The target is arsenate reductase, an enzyme that converts arsenate to arsenite; the sequence used here may be one domain of it.

Target sequence: MAITIYHNNACSNSRGALALIREAGIEPEIIEYLTNPPTREQLVALIKAAGLTARGAMRDKGELYEQLNLADPSLSDDALIDAMMAHPALINRPFVVTEKGVRLCRPPETVKEIL

The binder is a nanobody, a single antibody domain, numbered here sequentially along its chain.

Starting binder sequence: QVQLVESGGGSVQAGGSLRLSCAASGNTSSINTMGWFRQAPGKEREGVAALITSDGSTYYADSVKGRFTVSLDNAKNTVYLQMNSLKPEDTALYYCAASPFGRGFDLLLKELYIYWGQGTQVTVSA

This is the structural model for those sequences.
């Protein structure tokens, strides 16, 4: 079973999802997305496959979110995706991909839906 | 934008062979994987085979391993599906698809594919 996690070890949800994958007896492919981000096309596909909007895939905390005024509801999906591509820290985490689908695992137990 | 055009479908008796072709055109720079999917009436579209364009690595559904072979002609920007020892259960509409994902992912997962052809019918009679 091929499992991939877009991981940030500083994030408790990301660590929790990774631990649950390992408890299931699977060693996932780990992508450190802060230094190895998805391509724009990959990001769009992940968001769609997870059943999210661009806004739902965005981390809405931190100084950069406020500085770029990303809470503005008039911003298009493309503008939000462009912001995430320019600043990978804006991508919420963890995205997990398995043979059963894609989820943004917040809370970590969400990963069990696709194990 | 990438356009995918399948050809080579048709009817054959069980035990026979067919070769499907998929010509890709447009801006293919974002594409890392070409895949073949199929959909029988009343069933969900399922992954059949995939090929990573950069290194030629191939992946197959268990139901077709040893019978189907996916290959790529880089010069023609064309991917093929050679289907041997065909069975009635292989009857389906076959789609070519393209994905920005590659090694490390389950490349038979249809949700990872962003470009799709219109499909070519394969019918295998007993």
């Amino acid at each position: 079973m091929a499992i991939t996690i877009y991981h940030n070890n500083a994030c408790s949800n990301s660590r929790g999802a990774l631990a649950l994958i390992r408890e299931a007896g699977i060693e996932p492919e780990i992508i450190e997305y802060l230094t190895n981000p998805p391509t724009r096309e990959q990001l769009v596909a992940l968001i769609k496959a997870a059943g999210l909007t661009a806004r739902g895939a965005m981390r809405d905390k931190g100084e950069l979110y406020e500085q770029l005024n990303l809470a503005d509801p008039s911003l298009s999906d493309d503008a939000l995706i462009d912001a995430m591509m320019a600043h990978p820290a804006l991508i919420n985490r963890p995205f997990v991909v398995t043979e059963k689908g894609v989820r943004l695992c917040r809370p970590p137990e969400t990963v069990k839906e696709i194990l | 934008q990438v356009q995918l055009v399948e050809s080579g479908g048709g009817s054959v008796q069980a035990g026979g062979s067919l070769r499907l072709s998929c010509a890709a055109s447009g801006n293919t720079s974002s594409i890392n994987t070409m895949g073949w999917f199929r959909q029988a009436p009343g069933k969900e579209r399922e992954g059949v085979a995939a090929l990573i364009t950069s290194d030629g690595s191939t992946y197959y559904a268990d139901s077709v391993k040893g019978r189907f072979t996916v290959s790529l002609d880089n010069a023609k920007n064309t991917v093929y599906l050679q289907m041997n020892s065909l069975k009635p259960e292989d009857t389906a509409l076959y789609y070519c698809a393209a994905s920005p994902f590659g090694r490390g992912f389950d490349l038979l997962l249809k949700e990872l594919y962003i470009y799709w052809g219109q499909g070519t019918q394969v019918t295998v009679s007993a």

The site on the target combines a helix with the edge of nearby strands. The helix offers Glu41, Gln42, Ala45, Leu46 and Ala49, a mix of charged, polar and greasy surface. The strands offer Thr4, Tyr6, Ile31 and Val97, with Glu99 and Gly101 close by. The binder meets this surface mostly through its long third loop (CDR3), helped by Ser30 in its first loop (CDR1). One feature stands out at the start: the binder's Asp106 sits close to the target's Glu99, and both are negative.

Nothing here is measured in a lab: the structures are computed, and each effect is called from how a structure prediction model scores the interface. Each variant is compared with the incumbent, the best design so far.

The first variant carries one change in CDR3, Leu112→Ile. Predicted binding is far weaker, and the incumbent stays. Leu112 rests against the target's Val97, but the model cannot place the variant reliably, so there are no new contacts to read. Leucine and isoleucine are equally greasy and equal in size, so the difference may lie in shape; the contacts don't settle it.

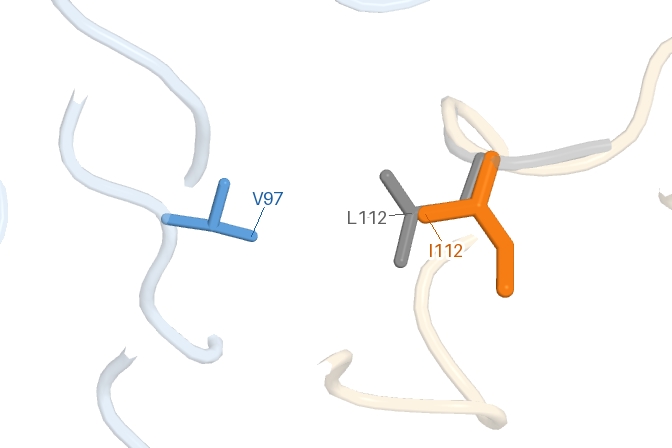
Binder change Leu112→Ile near target Val97, laid onto the earlier design's pose, with the old side chain gray, the new one orange and the target's residues blue. Here and below, any dashes link polar atoms that lie close in one sampled model; the text follows the consensus of the predictions, so the two can differ.

The next variant changes CDR1, Ser30→Tyr. By the model, it is far less likely to bind, and the incumbent stays. Ser30 is a small side chain lying against the target's Glu41. With tyrosine there, the predicted pose is no longer trustworthy. A likely reason is size: a large ring may not fit where serine does.

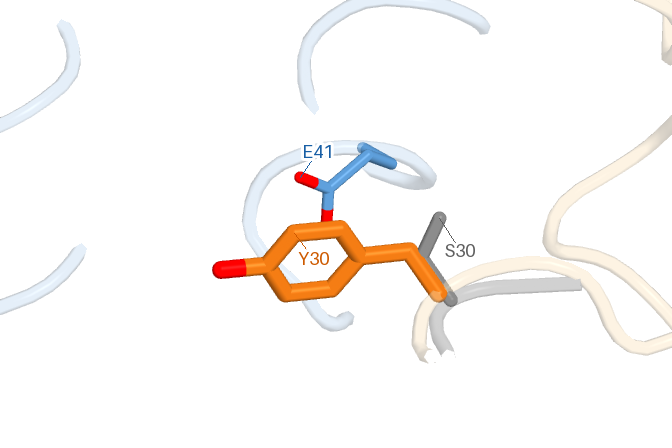
Binder change Ser30→Tyr beside target Glu41.

Two CDR3 changes come together next, Leu109→Ser and Glu111→Phe. Predicted binding is much weaker, so neither is kept. In the incumbent, Leu109 lies against the target's Gly101 and Glu111 against its Ala49; the variant has no dependable pose to compare. Serine gives up greasy surface and phenylalanine adds bulk, and either could hurt, but the pair cannot be separated.

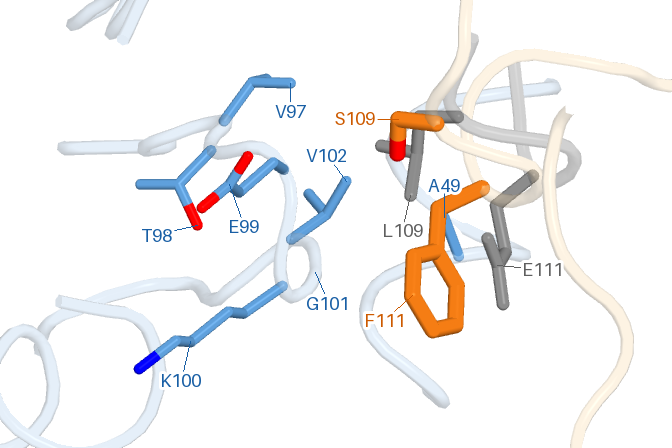
Binder changes Leu109→Ser and Glu111→Phe near target Ala49 and Gly101.

Another CDR3 pair follows, Pro100→Thr with Glu111→Trp. The model rates this variant far less likely to bind, and the incumbent holds. Pro100 sits against the target's Glu41 and Gln42, and its backbone hydrogen-bonds to Gln42, while Glu111 touches Ala49. Neither arrangement can be checked in the variant, whose placement is uncertain. Tryptophan's size beside small Ala49 is one possible problem, though threonine may share the blame.

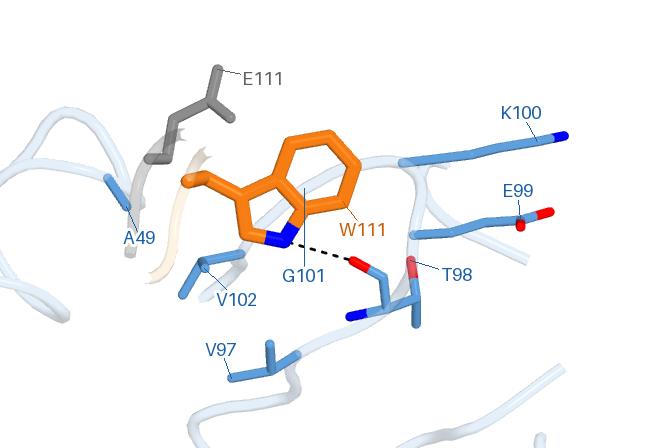
Binder change Glu111→Trp near target Ala49.

Now a single CDR3 change, Phe101→Leu. Predicted binding drops severely, and the change is dropped. Phe101 covers the target's Gln42, Ala45 and Leu46 on the helix. Leucine is also greasy, but it is smaller and has no aromatic ring, so it probably fills this patch less well. The model gives no firm pose that would show what replaces those contacts.

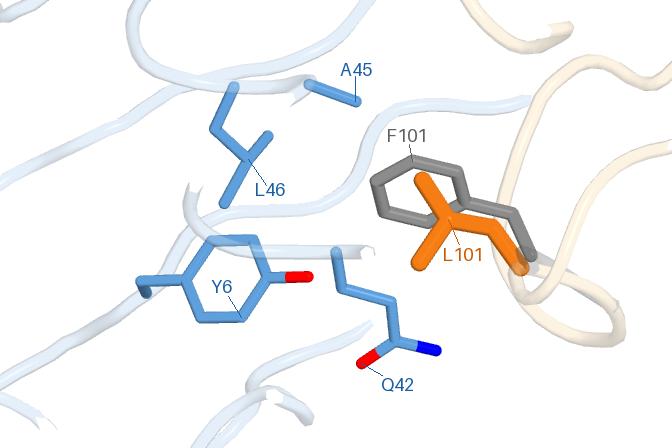
Binder change Phe101→Leu over target Gln42, Ala45 and Leu46, laid onto the earlier design's pose.

One change in each loop comes next: Asn32→Lys in CDR1 and Ile114→Leu in CDR3. Predicted binding is stronger, and this variant becomes the incumbent with both changes. Residue 32 only grazes the target's Gln42, before and after. Residue 114 keeps its contact with Glu41 and adds Ala45, a greasy match that may help. There are losses too: Gly104's backbone hydrogen bond to Thr4, and Phe105's contacts with Tyr6 and Ile31. The two changes were not tested apart.

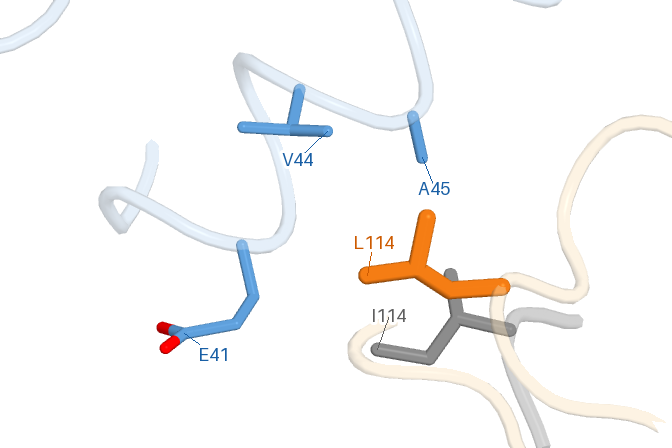
Binder change Ile114→Leu near target Glu41 and Ala45.

The next variant makes four CDR3 changes: Pro100→Gln, Gly104→Ser, Asp106→His and Leu114→Ile, the last restoring the starting residue. By the model it is far less likely to bind, and the incumbent stays. At stake are Pro100's contacts with Glu41 and Gln42, Gly104's light touch on Ala2, Thr4 and Glu29, Asp106's place beside Glu99, and Leu114's packing on Glu41 and Ala45. No reliable pose emerges, and with four changes at once no single cause can be named.

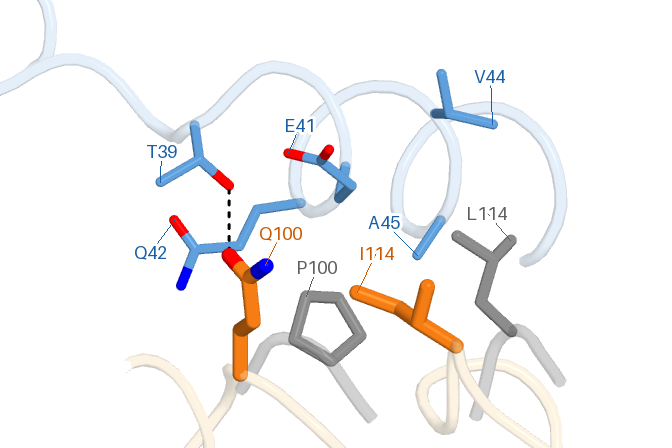
Binder changes Pro100→Gln and Leu114→Ile near target Glu41, Gln42 and Ala45.

Four more CDR3 changes arrive together: Gly104→Pro, Phe105→Ser, Asp106→His and Leu109→Val. Predicted binding is weaker, and none is kept. This time the pose is readable. Ser105 hydrogen-bonds to Thr4 and touches Ala2 and Ile3, but loses Phe105's contact with Val97. His106 moves from Glu99 to Val97, Val109 trades Gly101 for Glu99, and Pro104 only brushes Ala2. Arg103 gains a salt bridge with Glu29. The loss of phenylalanine's greasy bulk may outweigh these gains, though the changes are not separated.

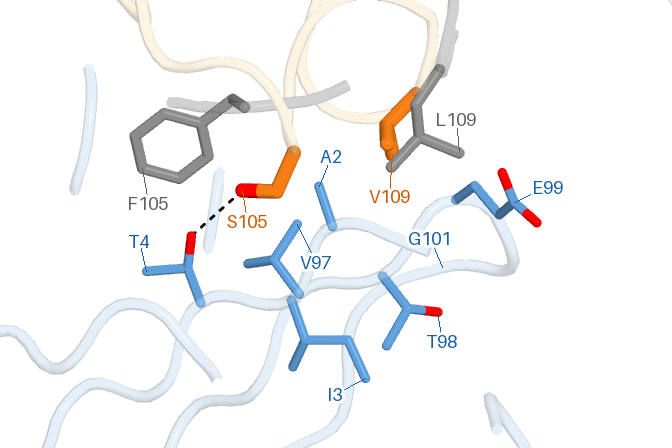
Binder changes Phe105→Ser and Leu109→Val near target Thr4, Val97 and Glu99.

Leu109→Val is now tried alone. The variant is less likely to bind, by the model, so leucine stays. Residue 109 again shifts from Gly101 to Glu99, and Asp106 loses its packing on Glu99. Valine is smaller than leucine, and a charged residue is a poor partner for a greasy side chain, which may explain the drop.

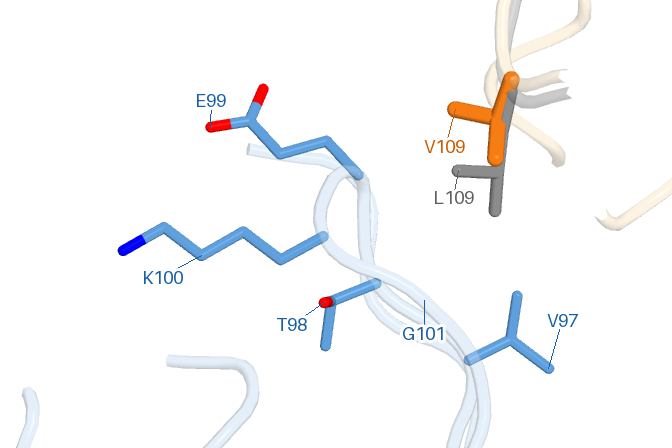
Binder change Leu109→Val near target Glu99 and Gly101.

The next variant pairs Ser30→Asn in CDR1 with Phe101→Ser in CDR3. Predicted binding is far weaker, and the incumbent is unchanged. Ser30 touches Glu41, and Phe101 covers Gln42, Ala45 and Leu46; the model finds no settled replacement for either. Serine is small and polar, so it probably leaves the greasy part of the helix uncovered, but asparagine's share is unknown.

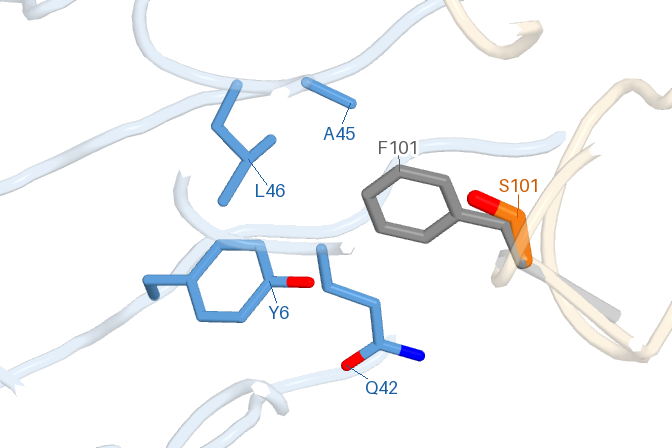
Binder change Phe101→Ser over target Gln42, Ala45 and Leu46, laid onto the earlier design's pose.

A single CDR3 change follows, Leu108→Lys. Predicted binding is stronger, and lysine is carried forward. Leu108 has no steady contact with the target, whereas Lys108 packs on Glu99 and forms a salt bridge with it. Opposite charges plausibly explain the gain, and Asp106 no longer crowds Glu99. Elsewhere, Asn27 gains a hydrogen bond to Glu41, while Phe105 loses Thr4.

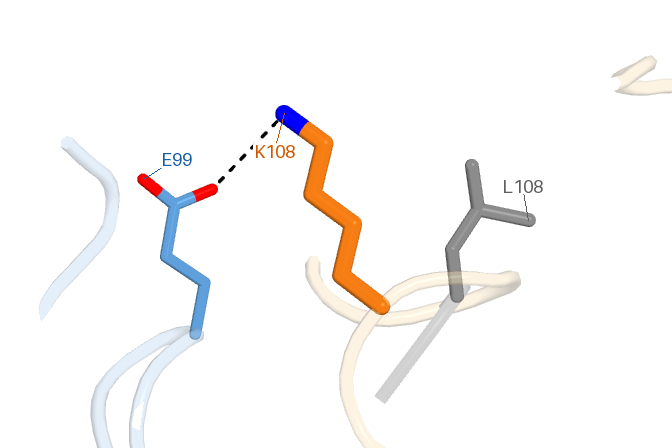
Binder change Leu108→Lys beside target Glu99.

Next is Glu111→Gln, alone. Predicted binding is about the same, so the incumbent keeps its glutamate. Either side chain packs on Ala49. The two are similar in size, and alanine is uncharged, so losing the charge probably matters little. Nearby, Arg103 gains a hydrogen bond to Thr4 and Lys108 loses its packing on Glu99.

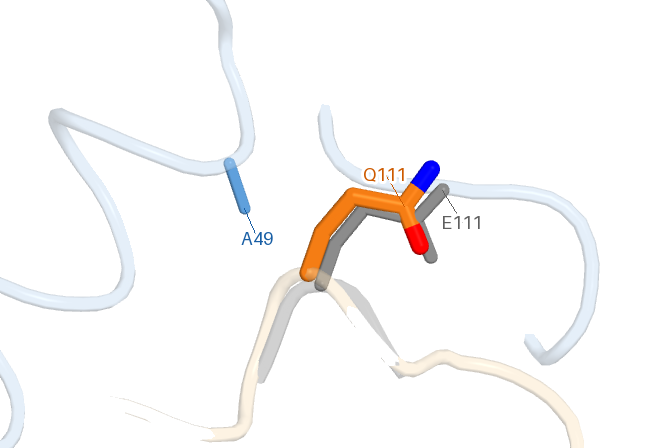
Binder change Glu111→Gln against target Ala49.

Four CDR3 changes are now combined: Phe101→Tyr, Gly104→Asn, Phe105→Leu and Leu109→Lys. The model finds this variant far less likely to bind, and all four are dropped. In the incumbent, Phe101 covers Gln42, Ala45 and Leu46, Phe105 packs on Ala2, Val97 and Glu99, Leu109 touches Gly101, and Gly104 has no steady contact. The variant's pose is too uncertain to show which change does the harm.

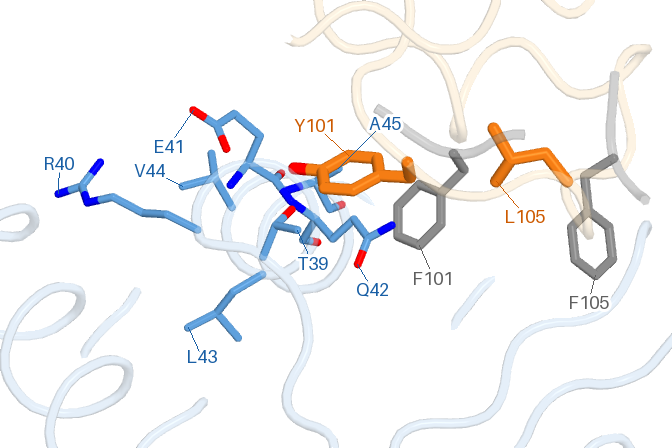
Binder changes Phe101→Tyr and Phe105→Leu, with target Gln42 and Ala45 among the residues drawn, laid onto the earlier design's pose.

Another four come together in CDR3: Asp106→Lys, Leu107→Ile, Leu109→Val and Tyr113→Phe. Predicted binding is far stronger, and all four enter the new incumbent. Lys106 forms a salt bridge with Glu29, hydrogen-bonds to Thr4 and packs on Val97, where Asp106 had no steady contact. Positive charge suits this acidic edge, a plausible part of the gain. Phe105 adds Ile3 and Thr4, and Leu114 adds Ala45. In exchange, Lys108 loses Glu99 and Phe101 loses Ala45. Residues 107 and 113 touch nothing steadily, and Val109 only grazes Thr98 and Glu99, so their shares remain open.

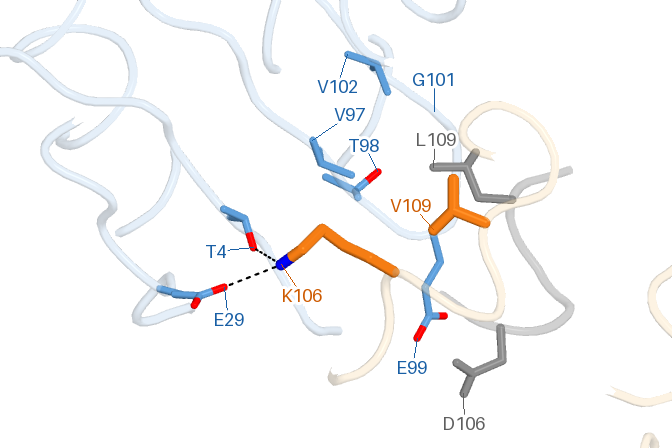
Binder changes Asp106→Lys and Leu109→Val near target Thr4, Glu29 and Val97.

The next variant swaps two CDR3 leucines, Leu112→Met and Leu114→Met. Predicted binding is far weaker, and both leucines stay. Leu112 packs on Ala45 and Val102, and Leu114 on Val44 and Ala45. Methionine is also greasy and of similar size, so the contacts don't explain so large a loss, and the model offers no firm pose for the variant.

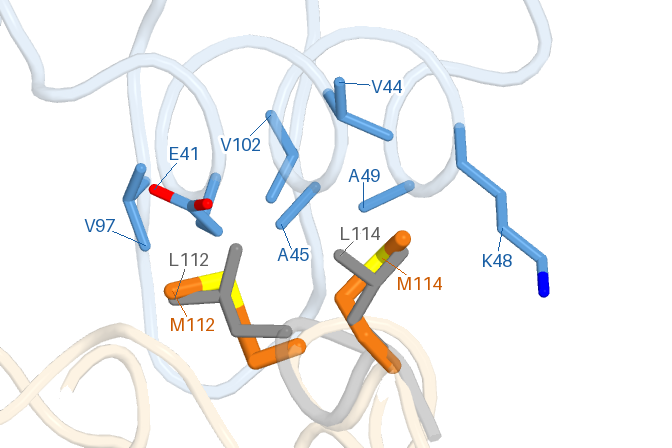
Binder changes Leu112→Met and Leu114→Met near target Val44, Ala45 and Val102.

That was the last variant. The best design overall is the incumbent carrying Asn32→Lys, Asp106→Lys, Leu107→Ile, Leu108→Lys, Leu109→Val, Tyr113→Phe and Ile114→Leu. It is predicted to be far more likely to bind than the starting design.

Final binder sequence: QVQLVESGGGSVQAGGSLRLSCAASGNTSSIKTMGWFRQAPGKEREGVAALITSDGSTYYADSVKGRFTVSLDNAKNTVYLQMNSLKPEDTALYYCAASPFGRGFKIKVKELFLYWGQGTQVTVSA

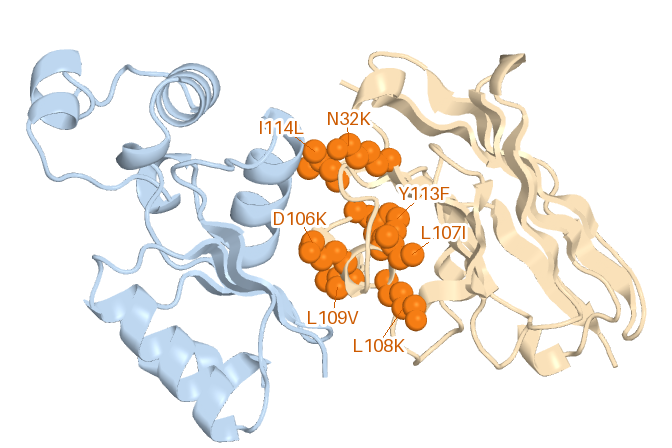
The whole final complex, with the target pale blue, the binder pale orange and the side chains that differ from the start shown as orange spheres.

What does this target want from a binder? Over the helix, the predictions favor phenylalanine at 101: leucine alone fails badly, and serine and tyrosine fail in company. They favor leucine at 112, where isoleucine alone fails, and at 114, though that preference rests on combined changes. Proline at 100 and glycine at 104 appear only in failing groups when replaced, so keeping them is the cautious choice. Position 30 favors a small serine over tyrosine. At 111, glutamate and glutamine serve equally, while large aromatic rings appear only in failing pairs.

Toward the strands, phenylalanine at 105 looks worth keeping, since both replacements come in losing groups. Near Glu29 and Glu99, the predictions favor positive charge. Lysine at 108 helps when added alone, even though its contact with Glu99 is absent from the final pose; lysine at 106 arrives in a group, but makes contacts that suit its charge. Position 109 depends on its surroundings: valine alone is worse, yet it belongs to the best design. The main things to avoid are negative charge facing those glutamates, bulk at position 30, and trimming the phenylalanine at 101.